Minibinder variants against a DUF1641 domain-containing protein

Target, a DUF1641 domain-containing protein: MLKQQSHIVAPIRDELRTRALYTVGELRERGKADKEAIDKLFELIVDMTDEGLDFFFLEPLRRLNASSMMMGMAKMGIGSMLKGSKMVVHKVLKKLDDRSLSAILDFIEEIIHEPETA

Starting binder: NDKVDGDYVKVYMPKEDPDEFIKLQDEFYDALDEFKEKGASPEIEEKILSLINQLGFIYLKNQFLMLIVVIENH

All structures and effects of sequence changes here are computed predictions, not measurements.

1. The binder swaps are p.Leu55Lys/p.Tyr59Leu, both in helix 2. Leu55 rests on target Phe57, while Tyr59 covers target Gly52, Leu53, Phe56 and Phe57. Predictions say this design may well bind far less avidly than the start, which remains the running best. Lys55 still meets Phe57, but Leu59 only grazes Phe56. Losing the ring and adding a charge beside a hydrophobic patch could both contribute.

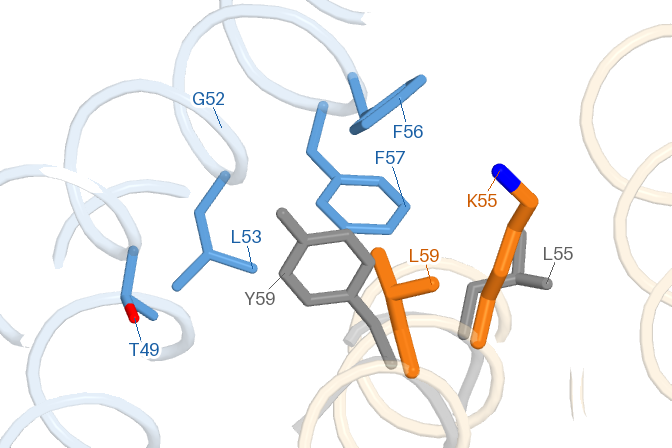
Swaps p.Leu55Lys/p.Tyr59Leu near target Leu53, Phe56 and Phe57, with old side chains gray, new ones orange and target residues blue. Only one of the repeated predictions is pictured each time, with dashes for its possible hydrogen bonds; the text goes by what most predictions agree on, which may be fewer bonds.

2. The swap p.Pro18Tyr replaces a helix 1 proline that has no consistent target contact. As modelled, the design plausibly binds better, and it becomes the running best. Tyr18 lies against target Ser6, His7 and Ile8, and binder Tyr12 gains a hydrogen bond to target Glu110. The added ring likely helps by covering more of the target's strand.

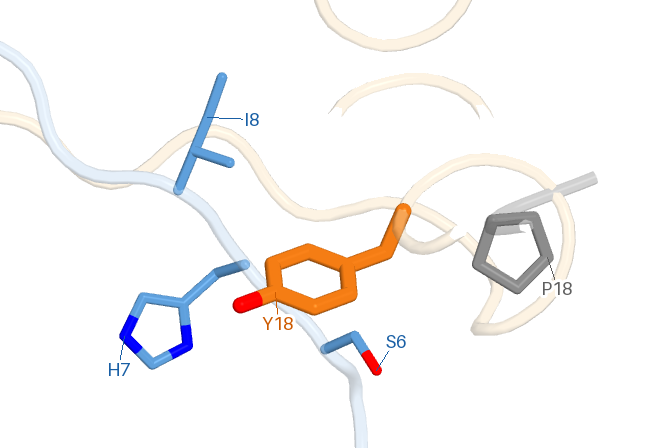
Swap p.Pro18Tyr near target Ser6, His7 and Ile8, with the old binder laid onto the new pose.

3. In p.Leu32Met/p.Ile52Lys, the helix 1 leucine touches target Leu64, and the helix 2 isoleucine meets target Phe57, Leu61 and Ile78. The computed verdict is probably a much worse binder, so neither swap stays. Met32 adds target Pro60 and Leu61, while Lys52 trades Leu61 for target Ala74. The likelier culprit is the lysine, since a charge is costly to bury among nonpolar side chains.

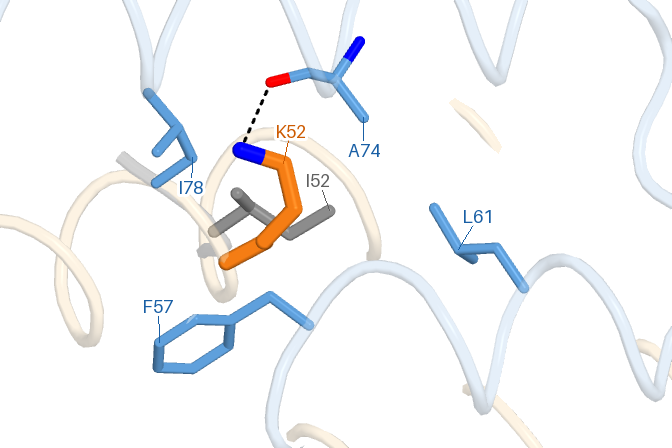
Swap p.Ile52Lys among target Phe57, Leu61, Ala74 and Ile78.

4. Next is p.Asp7Glu/p.Phe21Ser. Loop residue Asp7 forms a salt bridge with target Arg17, and Phe21 in helix 1 touches target Ile8 and Phe57. By prediction, the design may well bind less avidly, and it is dropped. Glu7 keeps a backbone hydrogen bond to target Ile12 but loses the salt bridge, and Ser21 hardly reaches Ile8. Either loss could explain the result, and keeping a charge evidently need not keep its pairing.

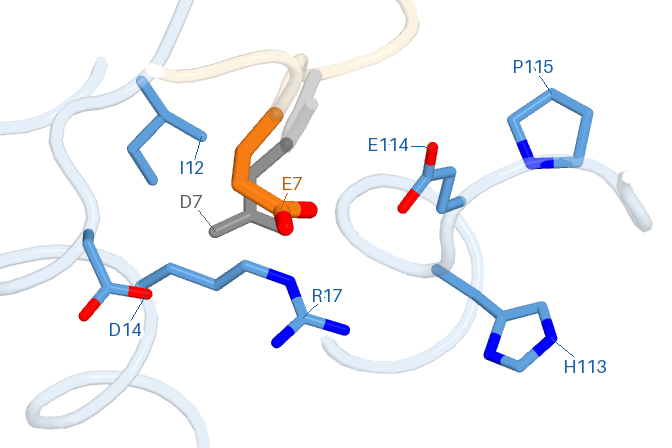
Swap p.Asp7Glu near target Ile12, Asp14 and Arg17.

5. This design carries p.Lys10Leu/p.His74Asn. Lys10, on the binder's strand, touches target His7, Ile111 and His113, and terminal His74 meets target Arg99 and Ser100. Predicted binding is plausibly about the same, so the running best stands. Leu10 loses its packing against Ile111 but keeps their backbone hydrogen bond, and Asn74 bonds through its backbone to Arg99. Neither original side chain seems essential.

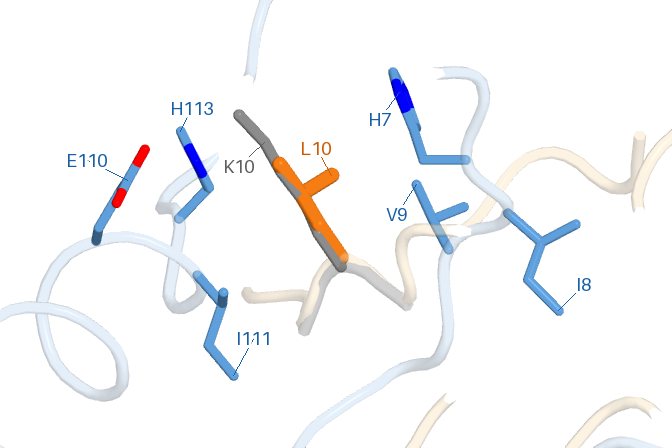
Swap p.Lys10Leu near target His7, Ile111 and His113.

6. The swap p.Glu45Asp shortens a helix 2 residue that leans on target Met70. The prediction is a probably neutral change, which is not kept. Asp45 still reaches Met70, and with no salt bridge to the target at stake, the acid's length likely matters little.

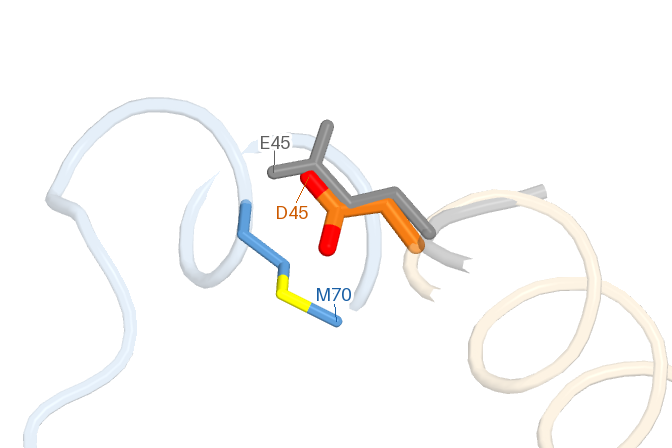
Swap p.Glu45Asp beside target Met70.

7. With p.Val9His, the change falls on a strand valine that contacts target Ile12, Met48 and Ile111 and pairs with the backbone of target Ala10. The modelled binder may well bind just as before, and valine stays. His9 keeps the backbone bond, Met48 and Ile111, exchanging Ile12 for packing against target Ala10 and Ile112. There appears to be room for a larger side chain, though no reward.

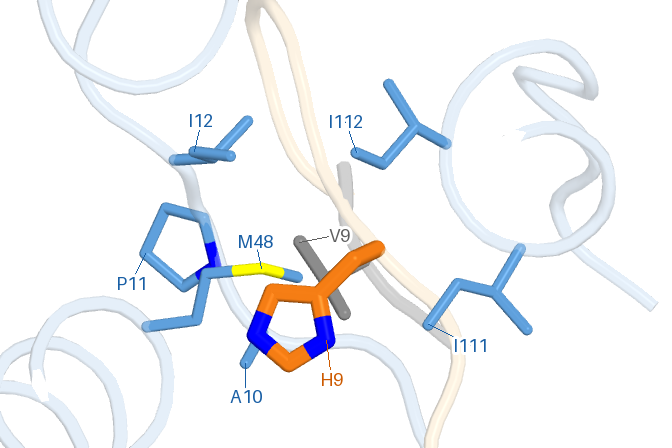
Swap p.Val9His near target Ala10, Ile12, Met48, Ile111 and Ile112.

8. The pair p.Gln25Glu/p.Leu60Phe alters a helix 1 glutamine that grazes target Phe56 and a helix 2 leucine seated on target Leu53, Met81 and Leu82. As computed, the design plausibly binds far worse, and it is set aside. Glu25 remains peripheral, while Phe60 adds target Thr49, Ile78 and Ser85, and binder Phe64 loses target Ile45 and Thr49. The ring may crowd its neighbour despite touching more of the target, though the new charge could also be responsible.

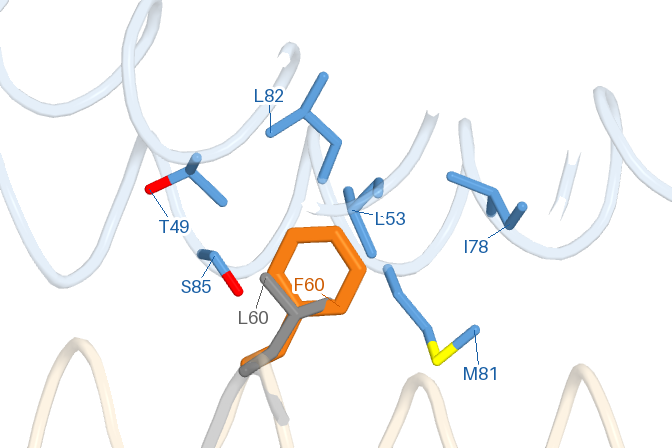
Swap p.Leu60Phe among target Thr49, Leu53, Met81 and Leu82.

9. Both swaps in p.Gly56Ala/p.Phe64Ile lie in helix 2. Gly56 scarcely meets target Phe57 and Met81, and Phe64 contacts target Ile45, Thr49, Ser85 and Val89. The prediction is probably a better binder, making this the running best. Ala56 now rests on Phe57 and Met81, and Ile64 sits against target Ser85 and Val88. Alanine may fill a gap and steady the helix, and isoleucine may fit more easily, but their effects cannot be separated.

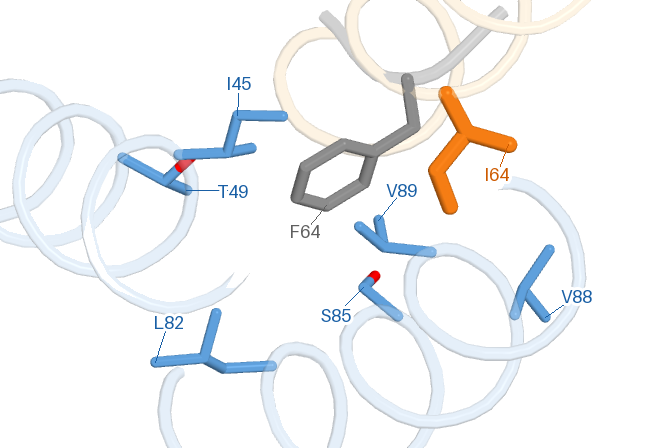
Swap p.Phe64Ile near target Ile45, Thr49, Ser85, Val88 and Val89.

10. The swap p.Leu55Ile moves the branch point of a helix 2 side chain touching target Phe57. Predicted binding may well be unchanged, so leucine stays. Ile55 keeps that contact, suggesting that either hydrophobic shape serves.

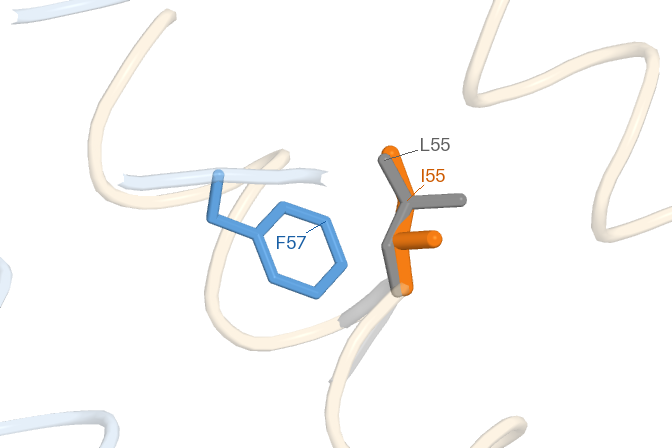
Swap p.Leu55Ile beside target Phe57.

11. Here the swaps are p.Asp7Tyr/p.Val9Thr/p.Leu60Arg. Asp7 pairs with target Arg17, Val9 touches target Ile12, Met48 and Ile111, and Leu60 meets target Leu53, Met81 and Leu82. The modelled design plausibly binds worse and is not carried forward. Tyr7 loses the salt bridge, Thr9 loses Met48 and Ile111, and Arg60 loses Leu53. New hydrogen bonds, from Thr9 to target Ala10 and from Arg60 to target Thr49 and Ser85, apparently fail to compensate.

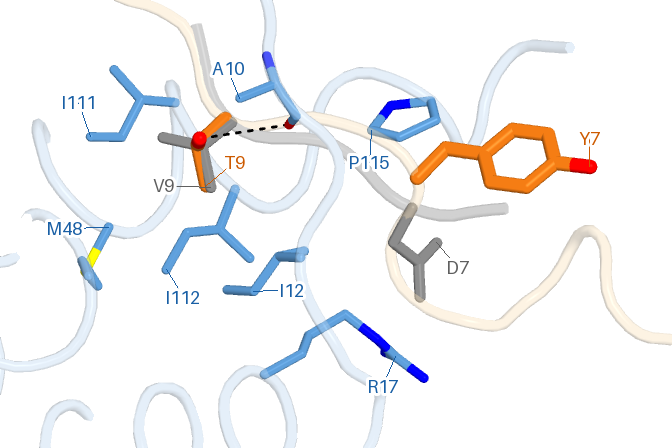
Swaps p.Asp7Tyr/p.Val9Thr near target Ala10, Ile12, Arg17 and Met48.

12. In p.Val9Ala/p.Leu32Val/p.Leu49Phe, Val9 starts on target Ile12, Met48 and Ile111, Leu32 on target Leu64, and Leu49 of helix 2 on target Met73 and Ala74. By prediction this is probably a worse binder, and the running best holds. Ala9 retains only its backbone bond, whereas Val32 keeps Leu64 and Phe49 adds target Met70. The lost packing at binder position 9 is the most visible explanation.

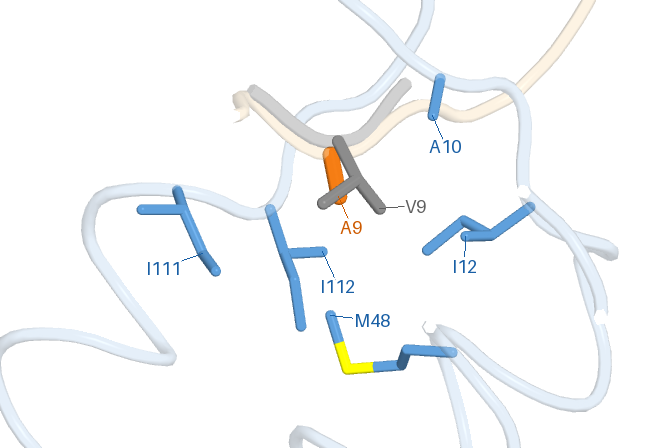
Swap p.Val9Ala near target Ile12, Met48 and Ile111.

13. Now p.Leu49Phe comes alone, replacing the leucine on target Met73 and Ala74. As modelled, it may well bind just as before, and it is not kept. The ring again adds target Met70. This suggests that the previous design's decline involves its other swaps.

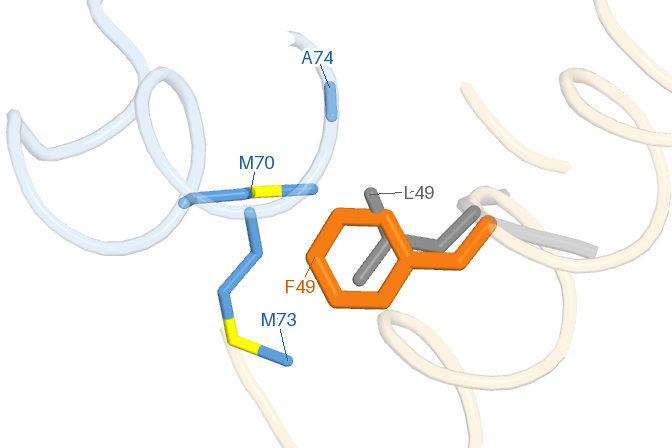
Swap p.Leu49Phe near target Met70, Met73 and Ala74.

14. The set p.Glu45Lys/p.Ala56Arg/p.Ile71Met runs along helix 2. Glu45 touches target Met70, Ala56 target Phe57 and Met81, and Ile71 target Val92, Leu96 and Ile104. Computed binding is plausibly worse, so all are dropped. Those contacts survive, Arg56 adds a hydrogen bond to the backbone of target Gly77, and Met71 extends to target Lys95 and Ser100. The contacts do not explain the decline, though arginine may be costly in such nonpolar surroundings.

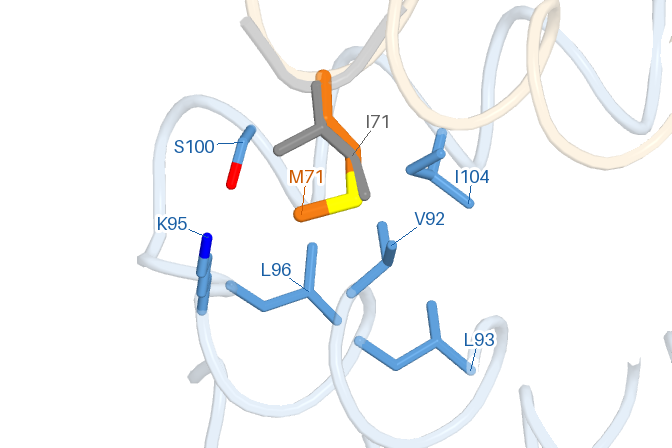
Swap p.Ile71Met near target Val92, Lys95, Leu96 and Ile104.

15. Next comes p.Val11Leu/p.Phe21Tyr/p.Gln63Val. Strand residue Val11 pairs with target Ile8, Phe21 touches target Ile8 and Phe57, and Gln63 in helix 2 hydrogen bonds to target Thr49. The computed verdict is probably a better binder, and it becomes the running best. Leu11 and Tyr21 keep the same partners, while Val63 loses the hydrogen bond and only brushes target Ile45 and Thr49. Subtler packing may be responsible, but the contacts give no clear reason and no single swap earns the credit.

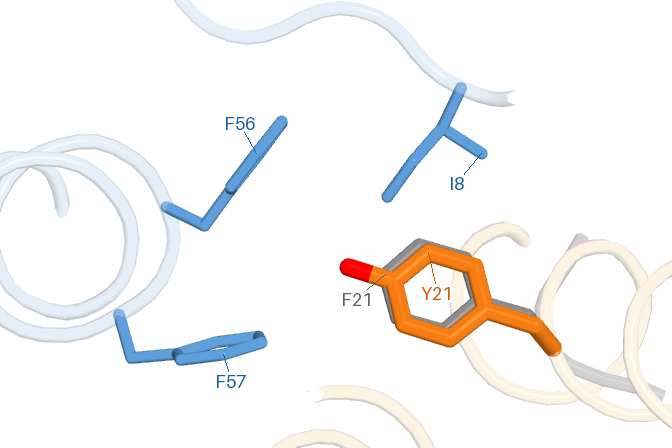
Swap p.Phe21Tyr near target Ile8, Phe56 and Phe57.

16. On its own, p.Leu32Met replaces the helix 1 leucine against target Leu64. Predicted binding may well stay the same, and leucine remains. Met32 again adds target Pro60 and Leu61. Its tolerance here, although in a different background, supports blaming Lys52 in design 3.

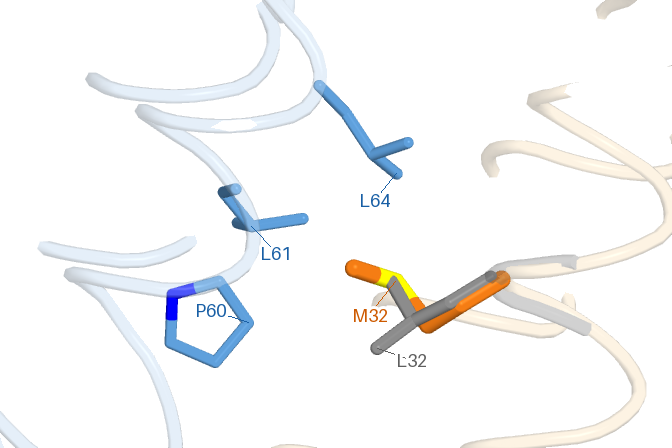
Swap p.Leu32Met near target Pro60, Leu61 and Leu64.

17. In p.Leu11Phe/p.Phe35Leu/p.Ile68Phe, Leu11 starts on target Ile8, Phe35 of helix 1 on target Leu64 and Met70, and Ile68 of helix 2 on target Val92. The modelled design plausibly binds about the same and is not adopted. Phe11 keeps its backbone bond but packs against target Phe56 instead, Leu35 retains only Met70, and Phe68 just skims Val92. These sites may tolerate varied hydrophobic shapes, or gains and losses may cancel.

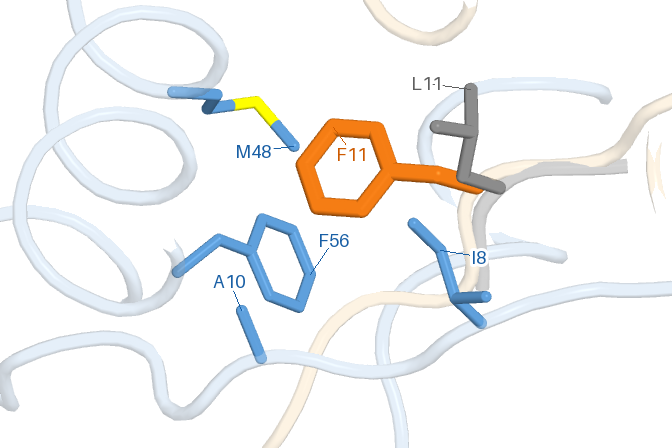
Swap p.Leu11Phe near target Ile8, Met48 and Phe56.

18. The swaps p.Gly6Leu/p.Tyr21Leu/p.Ile52Glu replace a loop glycine grazing target Pro115, the tyrosine on target Ile8 and Phe57, and the isoleucine on target Phe57, Leu61 and Ile78. The prediction is probably a worse binder, so none stays. Leu6 makes little contact, Leu21 loses Phe57, and Glu52 loses Ile78. Together with design 3, this suggests that either charge suits binder position 52 poorly, though the missing ring may also count.

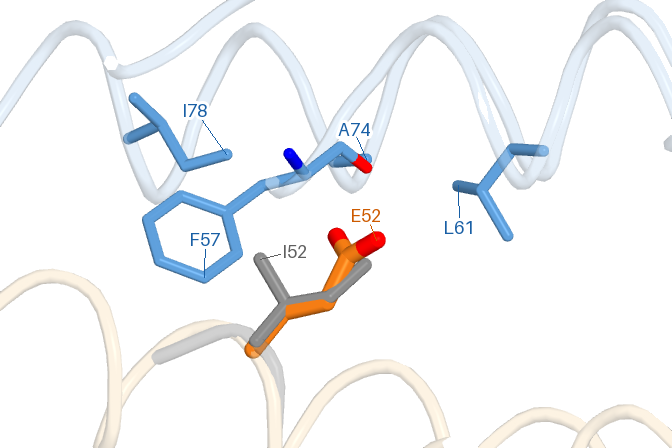
Swap p.Ile52Glu among target Phe57, Leu61 and Ile78.

19. The swap p.Phe28Leu shrinks a helix 1 residue lying against target Phe57. As computed, the binder may well bind just as before, and phenylalanine stays. Leu28 hardly reaches Phe57, so this contact seems to contribute little.

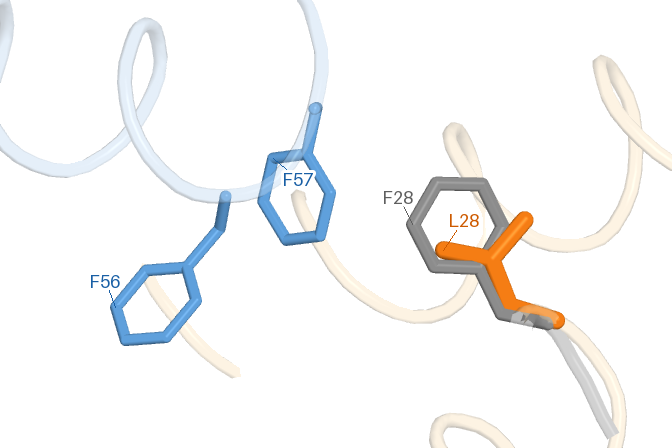
Swap p.Phe28Leu near target Phe56 and Phe57.

The best overall is design 15, which is predicted to bind far better than the start, with a confidently modelled interface. It carries p.Val11Leu/p.Pro18Tyr/p.Phe21Tyr/p.Gly56Ala/p.Gln63Val/p.Phe64Ile.

Its sequence: NDKVDGDYVKLYMPKEDYDEYIKLQDEFYDALDEFKEKGASPEIEEKILSLINQLAFIYLKNVILMLIVVIENH

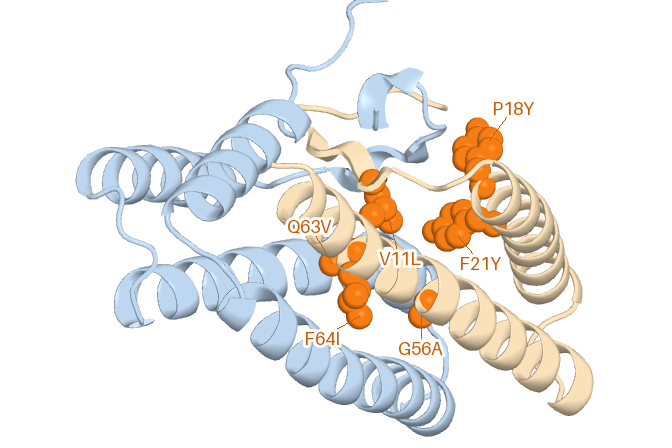
The whole final complex, with the target pale blue, the binder pale orange and side chains that differ from the start as orange spheres.

For this target, the predictions favor a binder strand that pairs with the backbone of target Ile8, Ala10, Ile111 and His113. Binder position 9 seems to need enough bulk to reach target Met48 and Ile111, as valine and histidine do, while aspartate at 7 preserves the salt bridge to target Arg17. Tyrosine at binder position 18 is the only benefit isolated by a single swap, and an aromatic ring at 21 spans target Ile8 and Phe57.

Along binder helix 2, the predictions favor a fitted hydrophobic face: Ile52, Leu55 or Ile55, a small Ala56 and an aromatic Tyr59 around target Phe56 and Phe57, followed by Leu60 and Ile64 along the target helix from Met81 to Val88. Binder positions 28, 32, 45 and 49 accept the conservative swaps tried singly. The predictions disfavor designs with charges at binder positions 52, 55, 56 or 60, phenylalanine at 60, alanine or threonine at 9, or no ring at 21 or 59, although each of these warnings comes from combined swaps. Extra contacts alone are no guarantee of better predicted binding.